Researcher: The target is SWIM-type domain-containing protein, possibly one domain of it. Its sequence: MQEKLKKAKKLVREGKVKIDLISRARIYFQVEGESEVHTVILDRERNRWSCDCAYFALKEKECSHILAAKIFLKKNLRK
The starting binder is a nanobody, numbered straight along the chain shown: QVQLVESGGGLVQAGGSLTLSCVASGRTVSDYAMGWFRQAPGKEREFVAAITGRGSTTNYADSVKGRFTISRDDAKNTVYLQMNSLKPEETAVYYCAALERIRPVDDADGYDYWGQGTQVTVSS

In silico complex, binder last:
Amino acid sequence: MQEKLKKAKKLVREGKVKIDLISRARIYFQVEGESEVHTVILDRERNRWSCDCAYFALKEKECSHILAAKIFLKKNLRK
Amino acid sequence: QVQLVESGGGLVQAGGSLTLSCVASGRTVSDYAMGWFRQAPGKEREFVAAITGRGSTTNYADSVKGRFTISRDDAKNTVYLQMNSLKPEETAVYYCAALERIRPVDDADGYDYWGQGTQVTVSS
């Protein structure tokens, strides 16, 4: 948990999280990992997060990319 | 300010294809998103497609997925809408629009600049 949070905060701090597209139903993020850019999706109708990374694909649990997108969104949504 | 000018509309038979163009002047195409909307007589303006500048991510209305393709050419300040397998129900004025702030791309109320529109007529 603390390791994921540290990674996620670093991603946000380094400007590696971007909102790519917002629709009324979904928010699409691009999160730059060490080797690849990952797509993180918030489905606002179901309040569900997903990521295309291997960790999420295998575990279906919050990865550092999702956590980074959550932190980013909380900081920027109030604007 | 940004001016948007649509072109490429016209009369086409059902099942046919058209490519719409939207040229931005005054400034570059929006850094966040460009969208296409349409309005048939007596109906509200309807979302068709949008494309972002960052990842060139696209979003389509369900009714046009697989048949329409939005693209952008930043060097030409132009956004395109390729429309294939057109249906008579898609007869409308098609509008290009620019979204300068991070807002839902499928919500017309959030768009900052609008073109004058180009008529597309699909005959049966």

Modeller: The structures are modelled, and the binding changes reflect how a structure prediction model rates each variant's interface; nothing here is measured.

Researcher: Start with T52S. Thr52 sits in CDR2, the nanobody's second binding loop, where it hydrogen-bonds to the target's Asp20 and packs on Asp20 and Leu21. Does T52S weaken the interaction between the binder and the target?

Modeller: No, the predicted interaction tightens, and by a wide margin, so T52S is carried into the parent. Ser52 keeps the hydrogen bond to Asp20 and the packing on Asp20 and Leu21. Elsewhere, the binder's Asn59 loses its packing on Leu21 and Pro104 loses its packing on Arg24. The contact list therefore doesn't account for the gain. One inference is that serine, a methyl group smaller than threonine, sits more easily in a tight spot.

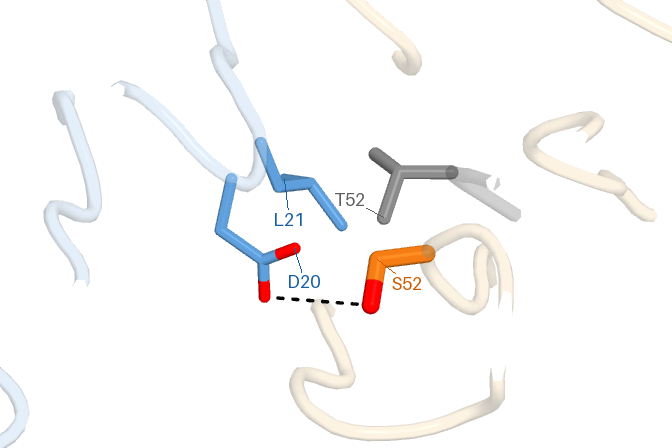
T52S beside the target's Asp20 and Leu21, with the old side chain in gray, the new one in orange and the target's residues in blue. Throughout, dashed lines are the polar contacts of just the one model drawn; the discussion ignores those that don't recur across predictions.

Researcher: Next, a double mutant in CDR3, the third binding loop: I102L/D106E. In the parent, Ile102 packs on the target's Ile22. Asp106 packs on Ser23 and Arg24, forms a salt bridge with Arg24, and hydrogen-bonds to Arg24 through both its own backbone and its side chain, the latter reaching the target's backbone. Does the pair improve the affinity of this binder for the target?

Modeller: Yes, predicted affinity improves clearly, and both changes join the parent. Leu102 now packs on Ile19 instead of Ile22. Glu106 still packs on Ser23 and Arg24, and its side chain still bonds to the backbone of Arg24, but its own backbone bond and its salt bridge are gone. The neighbouring Asp107 takes up a salt bridge with Arg24, and Pro104 packs on Arg24. The acidic partner for the target's arginine is thus kept, one position along. The two changes came together, so the gain can't be assigned to either.

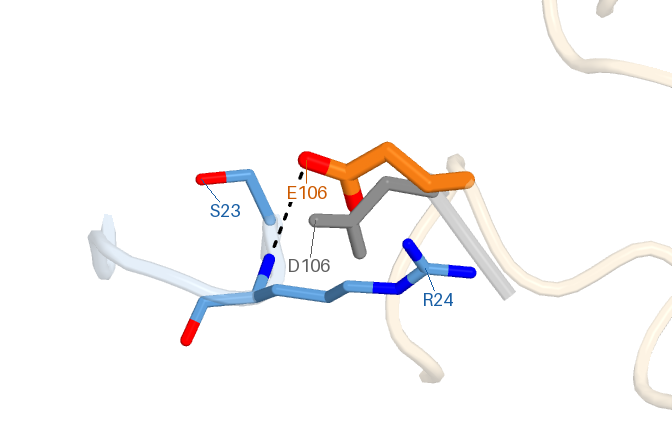
D106E, one half of the double mutant, beside the target's Ser23 and Arg24.

Researcher: Back to position 52, with S52Q. Ser52 hydrogen-bonds to Asp20 and packs on Asp20 and Leu21. Does the change favour or disfavour binding to the target?

Modeller: It is predicted to disfavour binding, strongly, so the parent keeps Ser52. Gln52 still packs on Asp20 but loses the hydrogen bond and the contact with Leu21. The whole modelled pose shifts, and Ser56 loses its own hydrogen bond to Asp20. Glutamine is polar too, so its greater length is the likelier problem.

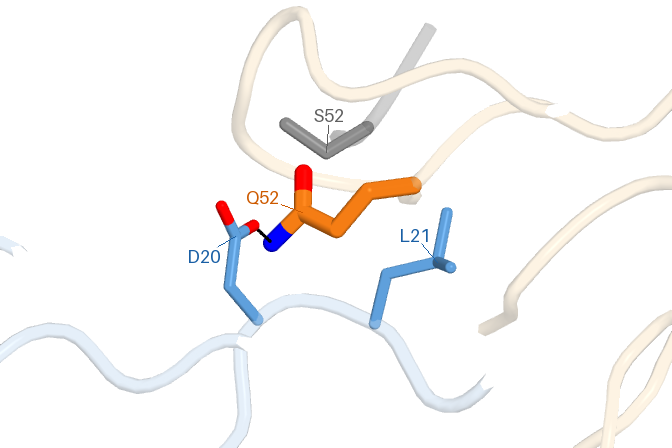
S52Q beside the target's Asp20 and Leu21.

Researcher: One residue along in CDR2, Gly53 makes only a glancing contact with the target's Asp20. Does G53R weaken the interaction between the binder and the target?

Modeller: No, the predicted interaction is essentially unaffected, and the parent stays as it is. Arg53 finds no lasting contact with the target. An arginine could in principle pair with the acidic Asp20, but none forms here, which fits the flat result.

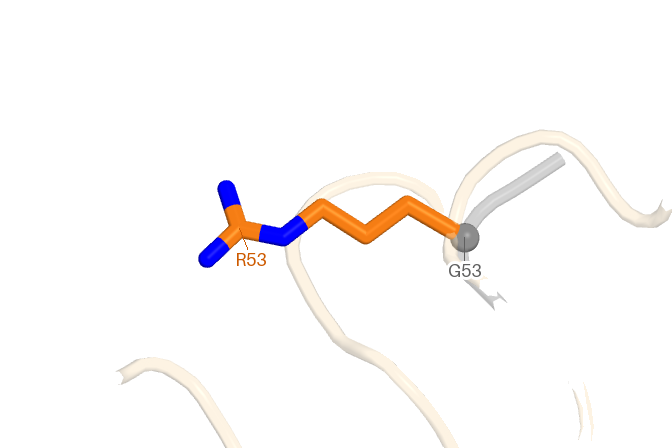
G53R in CDR2, with no target residue close enough to be drawn.

Researcher: Now R103L/P104Y in CDR3. Arg103 only grazes the target's Ile22, while Pro104 packs on Ile22, Ser23 and Arg24. Is affinity for the target improved?

Modeller: No, predicted affinity drops, and neither change is kept. Leu103 still only grazes Ile22. Tyr104 holds all three of proline's packing contacts and adds a hydrogen bond to the target's Arg44. Asn59 also gains a hydrogen bond to Ser23, and Val105 packs on Ser23. On contacts alone this mutant looks richer, so they don't explain the loss, and the pair leaves open which change is responsible.

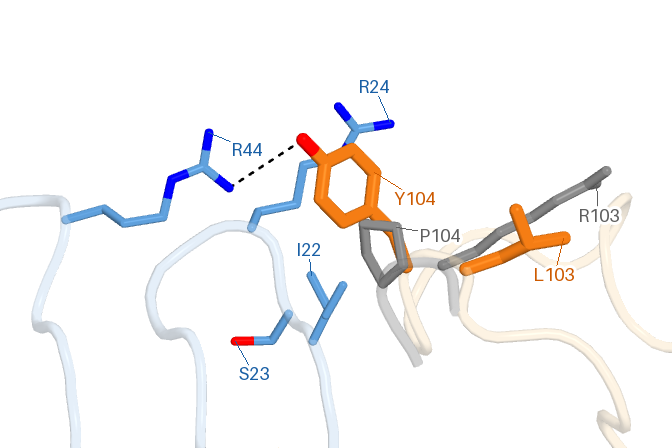
R103L/P104Y beside the target's Ile22, Ser23, Arg24 and Arg44.

Researcher: Take S52Y/D107G, one change in each loop. Ser52 has its hydrogen bond to Asp20 and its packing on Asp20 and Leu21; Asp107 has its salt bridge with Arg24. Does the double mutant favour or disfavour binding?

Modeller: It is predicted to disfavour binding by a large margin, so the parent is unchanged. The model doesn't settle on a believable placement for either new residue, so there are no new contacts to read. Tyrosine is far bulkier than serine, and glycine has no charge to offer Arg24. Either could hurt, and this mutant doesn't separate them.

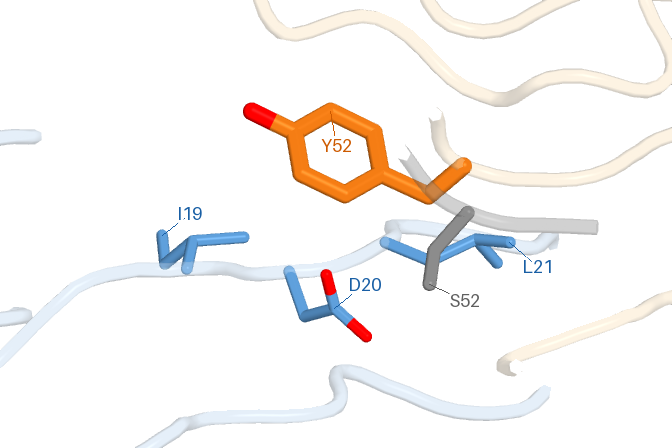
S52Y, one half of the double mutant, beside the target's Ile19, Asp20 and Leu21.

Researcher: Ser56, also in CDR2, hydrogen-bonds to the target's Asp20. Does S56Y weaken the interaction?

Modeller: No, it is predicted to leave the interaction essentially unaffected, and Ser56 stays. Tyr56 packs on Asp20 and Gln30 in place of the hydrogen bond, and the backbone of Thr57 gains a hydrogen bond to Asp20. Against that, the binder's Arg54 comes near the target's Lys18, two positive charges together. The gains and losses plausibly offset each other.

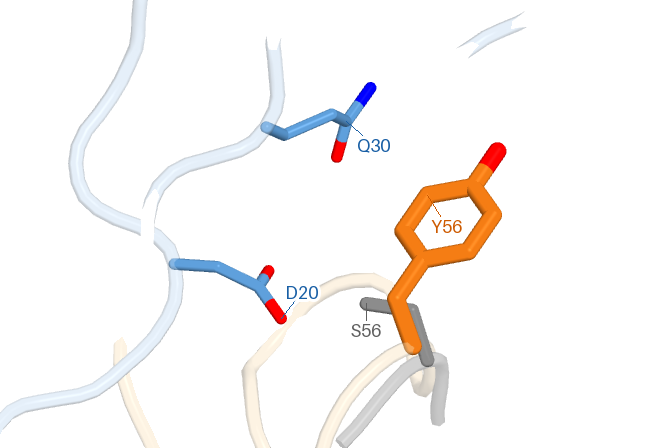
S56Y beside the target's Asp20 and Gln30.

Researcher: Leu102, in CDR3, packs on the target's Ile19. Can you say whether L102K improves the affinity of this binder?

Modeller: No, predicted affinity drops sharply, and Leu102 remains. The model gives no dependable position for the mutant, so its contacts can't be described. The likely reason is that lysine puts a positive charge where leucine had been resting on a greasy isoleucine.

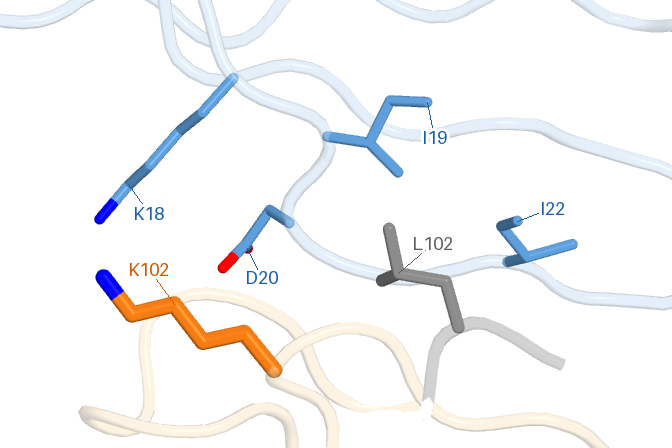
L102K laid onto the earlier design's pose, beside the target's Lys18, Ile19, Asp20 and Ile22.

Researcher: At position 52, S52G takes away the side chain that bonds to Asp20 and packs on Asp20 and Leu21. Comment on whether it favours or disfavours binding.

Modeller: It is predicted to do neither, so the parent keeps Ser52. Gly52 has only light contact with Asp20 and Leu21. Around it, the backbones of Gly53 and Thr57 each gain a hydrogen bond to Asp20, and Asn59 packs on Leu21, while Pro104 gives up Ile22. Those neighbours may cover for the missing hydroxyl. The result also suggests that being small matters more at this position than the serine's own hydrogen bond.

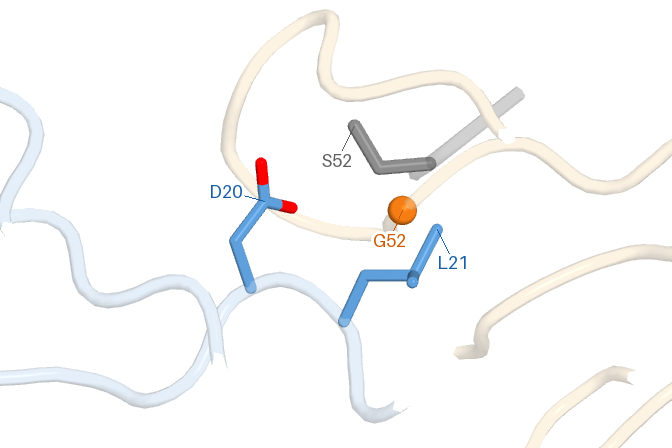
S52G beside the target's Asp20 and Leu21.

Researcher: Consider S52D/P104N. Ser52 has the Asp20 and Leu21 contacts already described, and Pro104 packs on Ile22, Ser23 and Arg24. Does this pair weaken the interaction?

Modeller: Yes, it is predicted to weaken the interaction greatly, and neither change is kept. Asp52 still packs on Asp20 and Leu21, but now sets one negative charge close to another. Asn104 keeps only Ser23 as a packing partner, though its side chain hydrogen-bonds to the backbone of Arg24. Thr57 packs on Asp20 and Asn59 hydrogen-bonds to Tyr28, yet Glu106 loses its packing on Arg24 and Asp107 its salt bridge. Charge repulsion at Asp20 is a plausible cause, but the pair alone can't prove it.

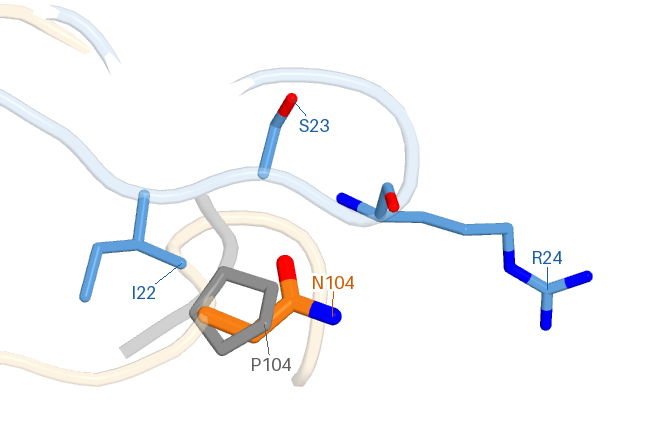
P104N, one half of the double mutant, beside the target's Ile22, Ser23 and Arg24.

Researcher: Then S52D by itself, replacing the same serine contacts with Asp20 and Leu21. Does it improve affinity for the target?

Modeller: No, predicted affinity drops severely, and the parent stands. The model offers no trustworthy placement for this mutant. The single change is enough for a large loss, whatever P104N adds. The simplest inference is that a negative charge is unwelcome facing the target's Asp20.

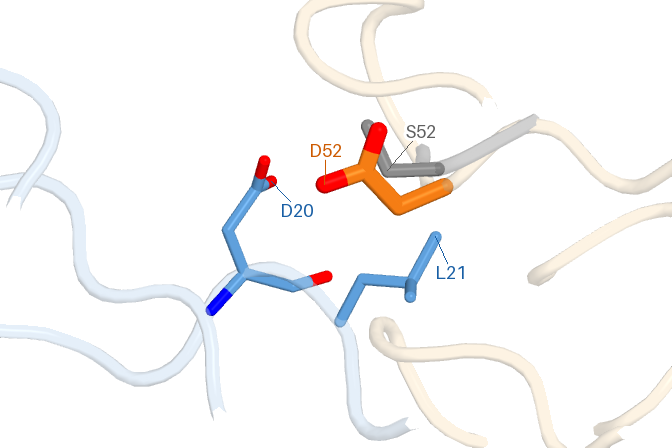
S52D laid onto the earlier design's pose, beside the target's Asp20 and Leu21.

Researcher: R103K keeps the positive charge at position 103, where Arg103 just grazes the target's Ile22. Does it favour or disfavour binding?

Modeller: Neither, by the prediction, and Arg103 is retained. Lys103 makes the same slight contact with Ile22. With so little at stake there and the charge unchanged, a flat result is unsurprising.

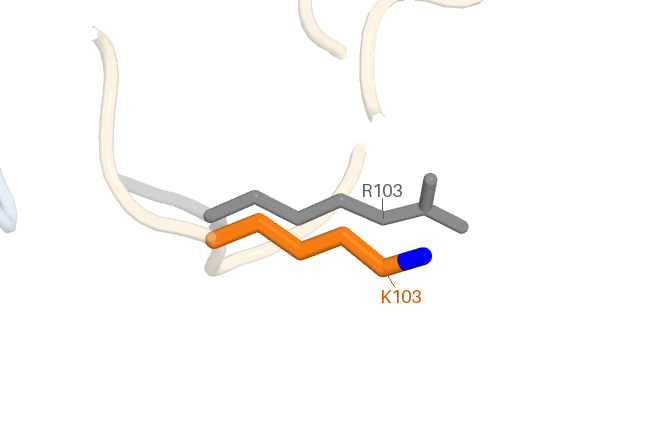
R103K in CDR3, with no target residue close enough to be drawn.

Researcher: Further along CDR3, Asp109 has no lasting contact with the target. Does D109E weaken the interaction?

Modeller: No, the interaction is predicted to be essentially unaffected, and the parent doesn't change. Glu109 makes no lasting contact either. The charge is the same, and the longer side chain finds nothing to touch.

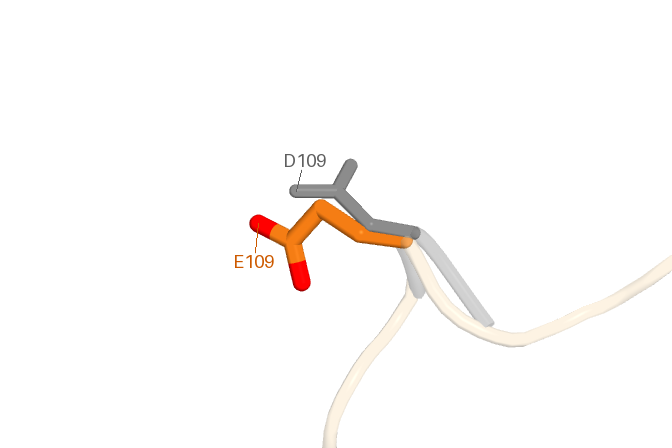
D109E in CDR3, with no target residue close enough to be drawn.

Researcher: Arg54 is in CDR2 and has no stable contact with the target in the parent. Does R54S improve the binder's affinity?

Modeller: Yes, predicted affinity improves clearly, and R54S joins T52S, I102L and D106E in the parent. Ser54 hydrogen-bonds to the target's Asp20, while Ser56 loses its own bond to that residue. A long, charged side chain that was doing no visible work gives way to a small polar one that makes contact, which probably helps.

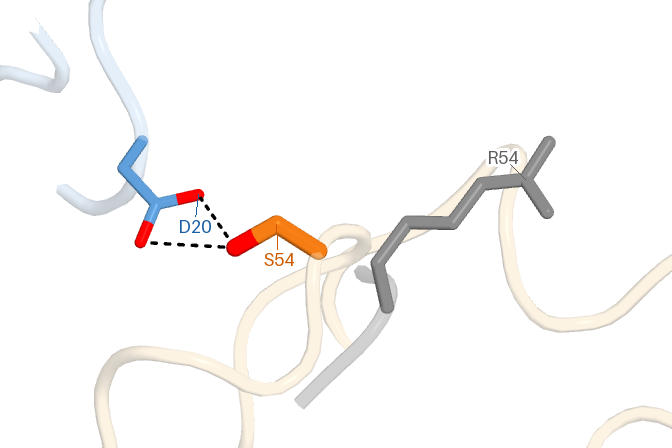
R54S beside the target's Asp20.

Researcher: In this parent, Ser56 has only slight contact with the target's Asp20 and Gln30. Does S56R favour or disfavour binding?

Modeller: It is predicted to do neither, so Ser56 stays. Arg56 packs on Gln30 and Val37, and its side chain hydrogen-bonds to the backbone of Val37. Leu102 also packs on Ile22. These extra contacts bring no predicted benefit, and the contacts themselves don't say why.

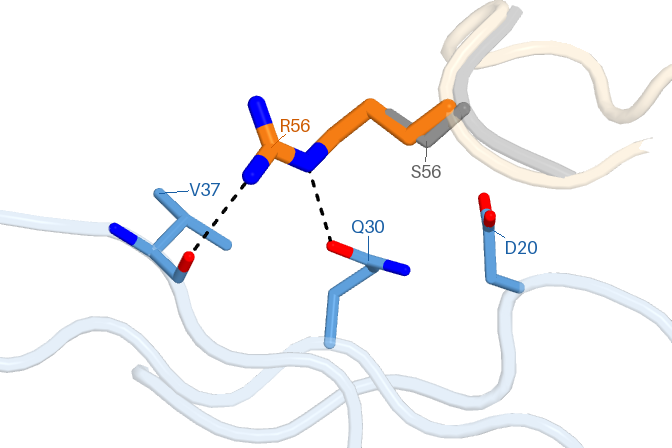
S56R beside the target's Asp20, Gln30 and Val37.

Researcher: P104Y alone, then. Pro104 packs on the target's Ile22, Ser23 and Arg24. Does the change weaken the interaction?

Modeller: Yes, it is predicted to weaken it clearly, and Pro104 is kept. Tyr104 retains those three partners, packs on Arg44 and hydrogen-bonds to it, and Val105 packs on Ser23. More contact again goes with a poorer prediction, and the contacts don't explain why. It does show that tyrosine here is enough to cause a loss without R103L.

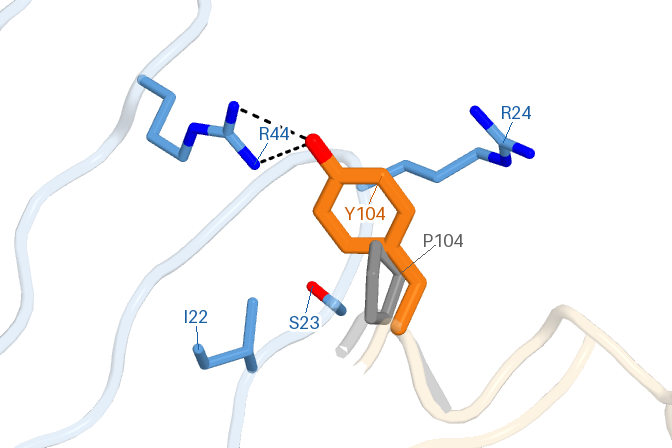
P104Y beside the target's Ile22, Ser23, Arg24 and Arg44.

Researcher: And S56R/E106D? Ser56 lightly touches Asp20 and Gln30; Glu106 packs on Ser23 and Arg24, and its side chain bonds to the backbone of Arg24. Does affinity improve?

Modeller: No, predicted affinity is steady, and the parent is left alone. Arg56 packs on Gln30. Asp106 keeps all of glutamate's contacts and adds a hydrogen bond from its own backbone to Arg24. Thr57 bonds to Gln30, Asn59 bonds to Tyr28 and Leu102 packs on Ile22, while Pro104 loses Ile22. Asp and Glu carry the same charge, which may be why they look interchangeable here.

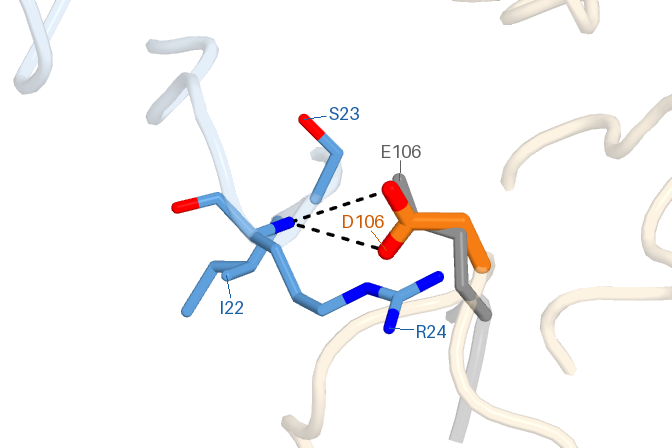
E106D, one half of the double mutant, beside the target's Ile22, Ser23 and Arg24.

Researcher: Which design stands as the best overall?

Modeller: The parent carrying T52S/R54S/I102L/D106E, which is predicted to bind far better than the starting nanobody: QVQLVESGGGLVQAGGSLTLSCVASGRTVSDYAMGWFRQAPGKEREFVAAISGSGSTTNYADSVKGRFTISRDDAKNTVYLQMNSLKPEETAVYYCAALERLRPVEDADGYDYWGQGTQVTVSS

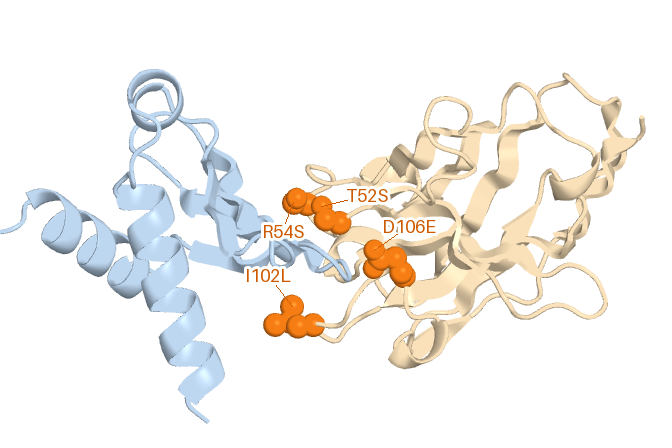
The whole modelled complex, with the target in pale blue, the binder in pale orange and the side chains that differ from the start as orange spheres.

Researcher: What does this target want from a binder?

Modeller: The predictions favor two contact regions. In CDR2, facing the target's Asp20 and Leu21, position 52 should be small and uncharged: serine and glycine score alike, threonine is poorer, and glutamine and aspartate are much worse. Tyrosine also fails there, though only alongside D107G. Serine at 54 is favored over arginine, and Thr57 adds a hydrogen bond to Asp20. Position 56 tolerates serine, tyrosine or arginine, so extra reach there buys little.

In CDR3, position 102 should be greasy, to rest on Ile19; lysine is strongly disfavored. Leucine arrived together with D106E, so its edge over isoleucine is unproven. Proline is the best residue tried at 104, and tyrosine costs affinity despite its added contacts. Val105 packs on Leu21 and pairs backbone to backbone with Ile22, though no change tests it. An acid at 106, either Asp or Glu, suits Arg24, and so does Asp107 through its salt bridge, though its loss was never tested alone.

The things to avoid are negative charge or bulk at 52 and positive charge at 102. A longer list of contacts is also a poor guide by itself, as position 104 shows.